# A minibinder against a Rhodococcus Imm50 family immunity protein

The surface this binder covers is built mainly from β-strands, bordered by loops and short stretches of helix, and it mixes charged, small polar and hydrophobic side chains. It belongs to an Imm50 family immunity protein from Rhodococcus. Every structure and binding outcome described here comes from computation rather than experiment.

Target sequence: MSWMDVLLDNRALRAVFGEVDPSLDDVDIHEVRLERDGGSLFLRLDLAEFPAVPPKKWVAQEANTVQIELELSSIHSLSIEGWGTERGARLGIQRNSNGLIELTCLNVPTITATGEWLSLRMMRAHKSLAR

Starting minibinder, 91 residues: MRYRLDRAFLERLRALMRELNGDDDDPDPRPRLKTRYRRPGDERPITNELASDVDIEHVLRVMLERTGVSVEVFVLDPRRGEWVDAGVVEP

All mutations are in the binder, and each mutant is made from and compared with the incumbent, the best design so far.

## The loop after strand 2, and helix 2

What D55S does, basically, is leave predicted binding as it was. Neither the starting design nor this loop mutant can be placed reliably on the target, so there are no contacts to interpret. The starting design remains the incumbent.

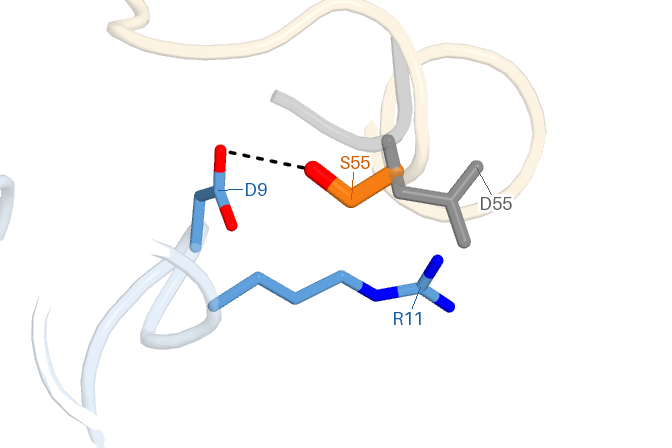
Binder D55S with target D9 and R11, the old side chain in gray, the new one in orange and target residues in blue. Throughout, dashed lines are the polar contacts of just the one model drawn; the text follows the consensus of the predictions, so the two can differ.

The binder with D53Q is a far stronger predicted hit than the incumbent. It now adopts a defined pose, with Q53 just grazing target A12 and M123. So light a contact hardly explains the gain, though removing a negative charge beside nonpolar side chains may help. D53Q is carried forward.

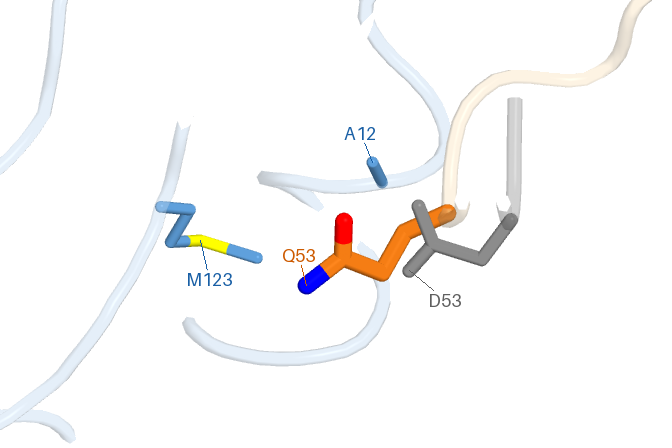
Binder D53Q with target A12 and M123, the old binder superposed on the new pose.

M63I likely gives a far looser binder than the incumbent, according to the prediction. Both side chains pack from helix 2 against target W117, but binder A51 loses its packing on target L120 and its backbone hydrogen bond with target R121. The stiffer, β-branched isoleucine may seat the helix differently and disturb the neighbouring strand. M63 stays.

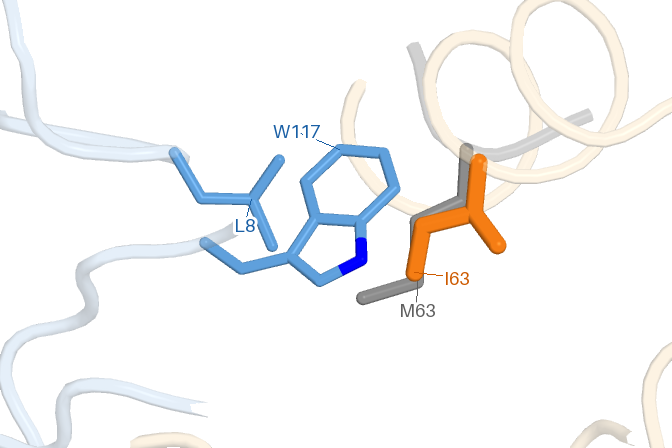
Binder M63I with target L8 and W117.

## Strand 2 and its flanking loops

For binding to the target, R30G, R44A and E49H together are predicted to be neutral. A44 gives up a salt bridge to target D37 and a hydrogen bond to the backbone of target R36, but also escapes that arginine's like charge. H49 still lies against target R121, trading the salt bridge for a side-chain hydrogen bond to target E71, while G30 only brushes the target. Gains and losses may cancel, and none of the mutations is kept.

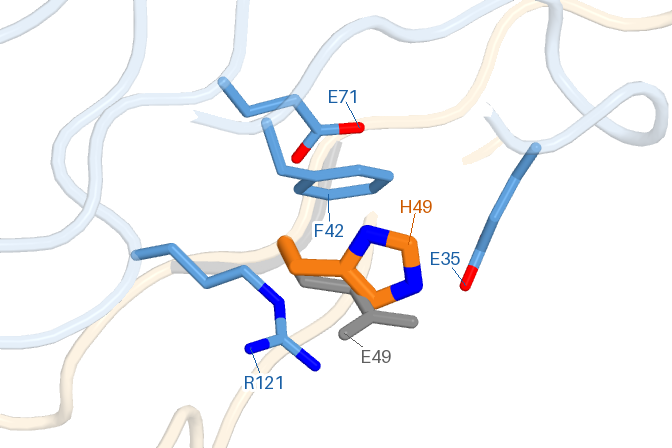
Binder E49H with target E35, F42, E71 and R121.

What L50F, V59A and M63F do together is sharply reduce predicted binding. In the incumbent, V59 rests on target L8, M63 rests on target W117, and L50 skims target S119 to R121. The mutant has no dependable pose and is discarded. Adding aromatic rings while shrinking the valine plausibly spoils the hydrophobic fit, but no single mutation can be blamed.

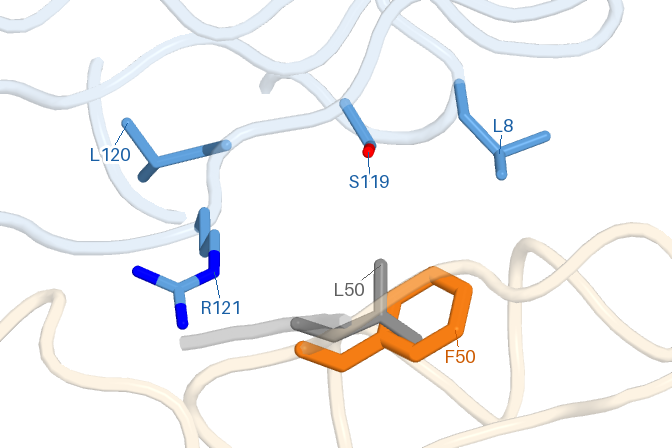
Binder L50F with target L8, S119, L120 and R121, the mutant superposed on the earlier pose.

With E49D, the binder is a far weaker predicted hit. Aspartate keeps the salt bridge to target R121 but loses the packing against it, along with the backbone hydrogen bond to target E71. The pose shifts, and binder A51 loses its backbone pairing with target L120. In this background, the shorter acid may reach the arginine only by moving the binder. E49 stays.

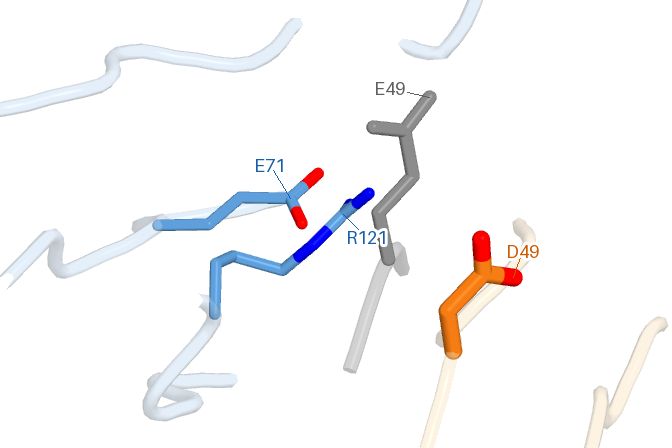
Binder E49D with target E71 and R121.

The mutant carrying P29A, N48L and A51L is computed as likely tighter than the incumbent. P29 packed against target R124, whereas A29, which has the amide hydrogen that proline lacks, pairs its backbone with that of target M123. L48 exchanges a hydrogen bond to target S73 for packing on target W117. L51 lies against target L120 and R121 but gives up alanine's backbone bonds to them. Binder P27 also settles onto target P55, K57 and W58. The credit cannot be divided, and all three mutations are carried forward.

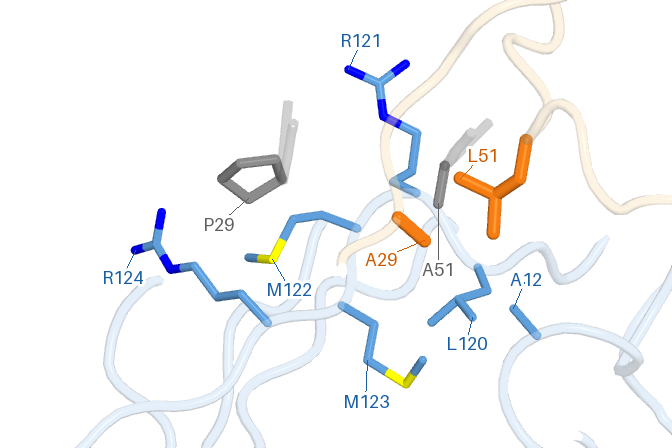
Binder A51L and P29A with target A12 and L120 through R124.

For predicted binding, the combination of I46N, E49D and D55E is strongly detrimental. N46 loses isoleucine's packing on target G38 and S74, D49 has only a backbone hydrogen bond to target R121 in place of the salt bridge and packing, and E55 scarcely reaches target D9 and R11, which D55 engaged. The pose moves, pulling binder D26 and P27 off target K57. Any of the mutations could be responsible, and all are dropped.

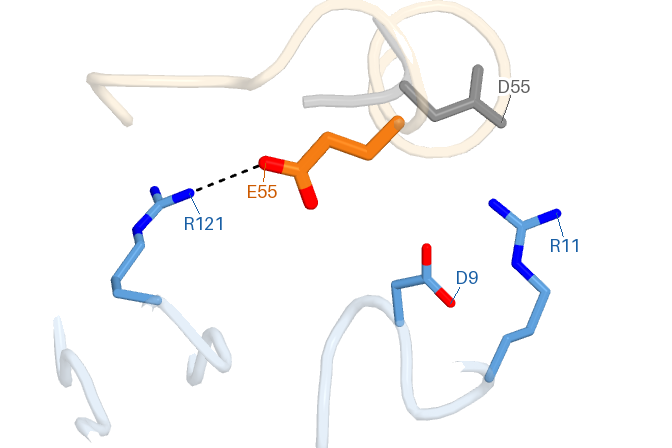
Binder D55E with target D9, R11 and R121, the old binder superposed on the new pose.

D42E essentially leaves modelled binding where it was. Neither acid makes a lasting contact with the target from this loop, so the extra methylene presumably has nothing to act on. The incumbent keeps D42.

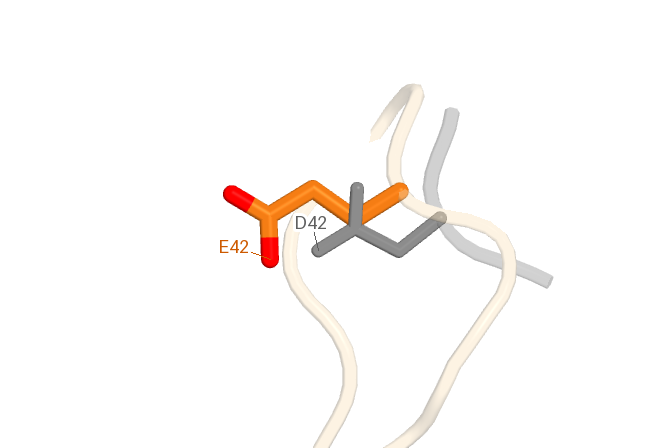
Binder D42E, with no target residue near enough to draw.

The binder with L48Y is a far weaker hit in the prediction. Tyrosine still packs on target W117, and adds a hydrogen bond to it and packing on target S73, but binder I46 comes away from target S74. These contacts do not readily explain so large a drop; perhaps the ring is too bulky for the strand to lie comfortably. L48 stays.

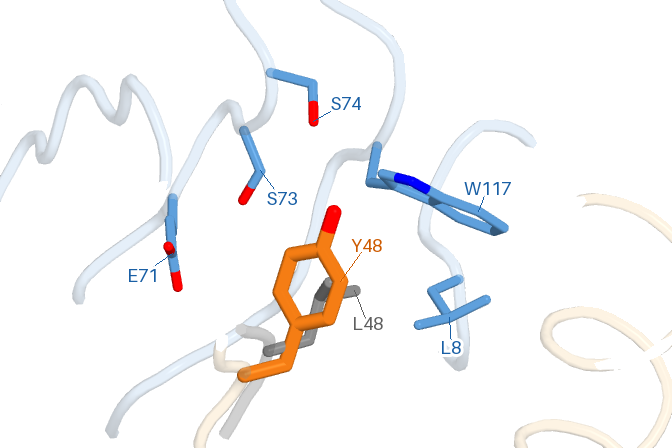
Binder L48Y with target L8, E71, S73, S74 and W117.

P45Q is predicted to bind about on par with the incumbent. Proline and glutamine both make only glancing contact with target G38, which suggests that this loop side chain contributes little. The mutation is not kept.

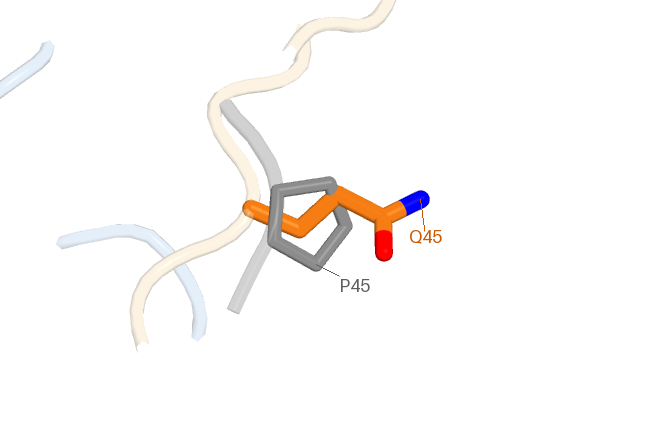
Binder P45Q, with no target residue within drawing distance.

## Along the target's backbone

For binding to the target, A29W is predicted to be highly detrimental. Alanine's backbone hydrogen bond with target M123 disappears, and tryptophan finds no stable contact to replace it. The binder shifts, bringing its H58 onto target R11 while its D26 and P27 leave target K57. The indole probably cannot fit where the backbones approach closely enough to pair. A29 stays.

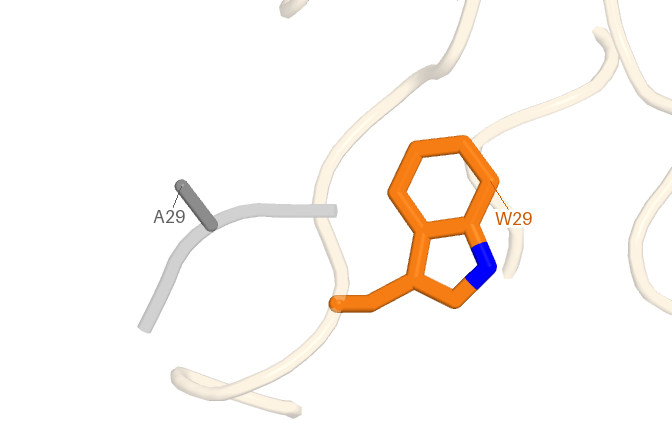
Binder A29W, the old binder superposed on the new pose, with no target residue near enough to draw.

What T47F does is reduce predicted binding. Threonine only grazes target E71, and phenylalanine, for all its size, merely brushes target G38, E71 and S73. The contacts offer no clear cause, although this small, polar patch seems a poor home for an aromatic ring. T47 is retained.

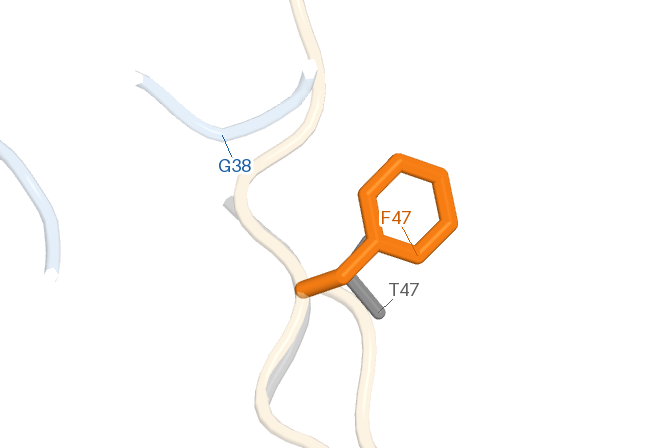
Binder T47F with target G38.

With P31Q, the binder is a much weaker predicted hit. Proline lightly touches target R121, whereas glutamine packs against it and hydrogen-bonds to its backbone. Meanwhile binder E49 loses its packing on that arginine, and binder I46 leaves target S74. Glutamine may compete with E49, or the loop may need proline's rigidity. P31 stays.

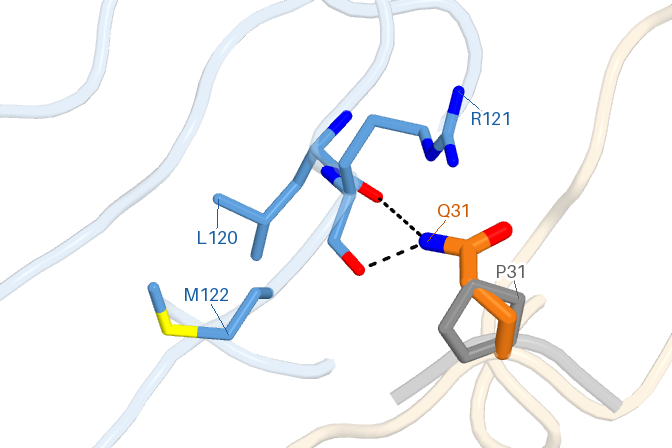
Binder P31Q with target L120, R121 and M122.

L51N is modelled as likely tighter than the incumbent. Leucine packed on target L120 and R121; asparagine restores the backbone pairing with target L120 that alanine once had, and adds a side-chain hydrogen bond to that residue's backbone. Binder T47 also pairs with the backbone of target G38, and binder P31 packs on target R121. A small amide seems better suited than a hydrophobe to this exposed main chain. L51N is carried forward.

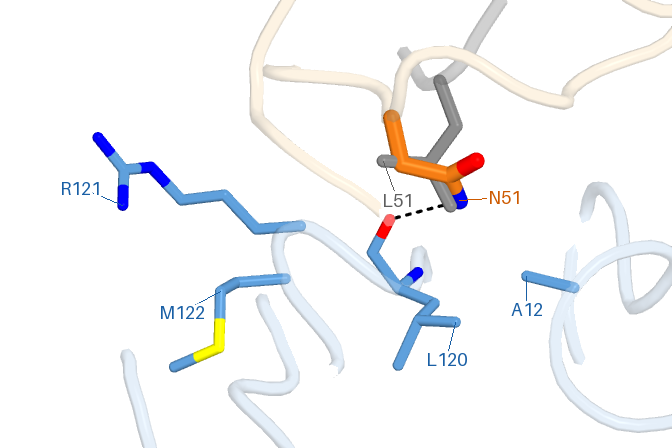
Binder L51N with target A12, L120, R121 and M122.

## Around target W117 and R121

For predicted binding, Y37K, R44K and P45K together are severely detrimental. In the incumbent, Y37 hydrogen-bonds from strand 1 to target W117, while R44 and P45 just skim target R36, G38 and G39. The mutant cannot be docked with any certainty and is set aside. Losing the tyrosine or adding positive charge could be the cause, but the effects cannot be separated.

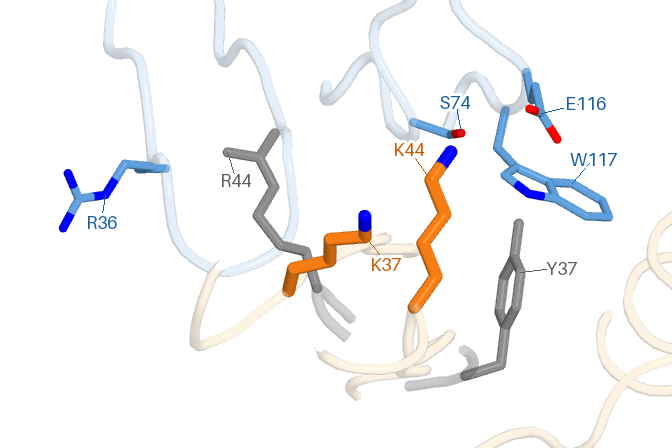
Binder Y37K and R44K with target R36, S74, E116 and W117, the mutant superposed on the earlier pose.

What P27K, V54Y and R66K do, taken together, is greatly reduce predicted binding. K27 loses proline's packing on target P55, K57 and W58, and as the pose shifts, binder D26 and D28 lose their salt bridges to target K57. Position 54 moves from target D9 to S119, and K66 keeps the packing on target W117 but not the hydrogen bond to the backbone of target E116. A lysine facing a lysine is a natural suspect, though it is not tested alone. The incumbent stands.

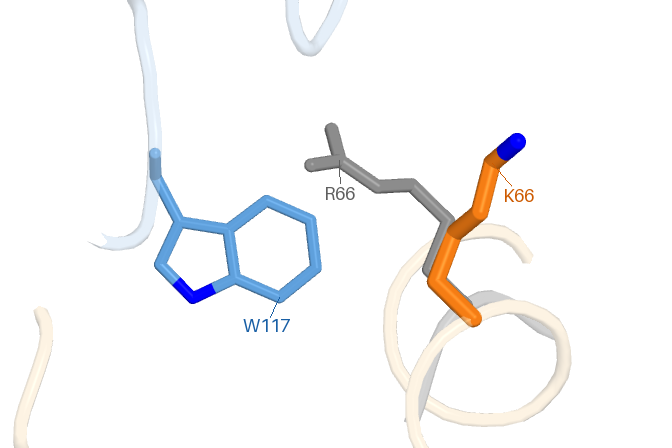
Binder R66K with target W117, the old binder superposed on the new pose.

The binder with R30F, R44Y and E49D is a predicted hit comparable to the incumbent. F30 removes a positive charge near target K57, and Y44 has no steady partner. This time D49 keeps both the salt bridge and the packing with target R121, plus the backbone hydrogen bonds to target E71 and S119. The cost of aspartate therefore seems to depend on context, with either the earlier changes or the accompanying mutations compensating. The set is not adopted.

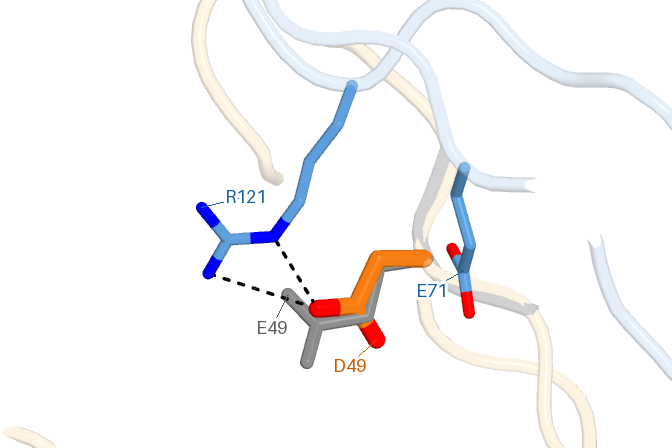
Binder E49D with target E71 and R121.

## The interface as a whole

The best design is the incumbent established by L51N. It differs from the start by P29A, N48L, A51N and D53Q, has a confidently modelled interface, and is predicted to bind far better.

Final sequence: MRYRLDRAFLERLRALMRELNGDDDDPDARPRLKTRYRRPGDERPITLELNSQVDIEHVLRVMLERTGVSVEVFVLDPRRGEWVDAGVVEP

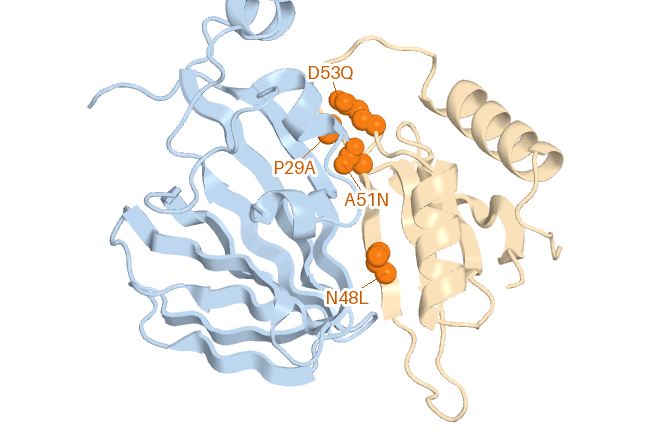
The final complex, with the target in pale blue, the binder in pale orange and the side chains that differ from the start as orange spheres.

The predictions favor a binder that hydrogen-bonds to the target's exposed backbone: a small alanine at 29 against target M123, asparagine at 51 against target L120, and threonine at 47 against target G38. They also prefer neutral glutamine to aspartate at binder position 53. Of the retained changes, only Q53 and N51 show a gain as single mutations.

Target W117 and L8 form the hydrophobic centre, covered by binder L48, V59, V62, M63 and R66, with leucine preferred at 48 and flexible methionine at 63. Target R121 is well served by glutamate at binder position 49, where aspartate is tolerated only in some settings. At the edges, binder P27, flanked by aspartates, meets target K57 and W58, and binder D55 forms a salt bridge with target R11.

Binder positions 42 and 45 tolerate the single substitutions tried. What the predictions disfavor is aromatic bulk at binder positions 29, 47 and 48, isoleucine at 63 and glutamine at 31, even when the new side chain makes extra contacts of its own.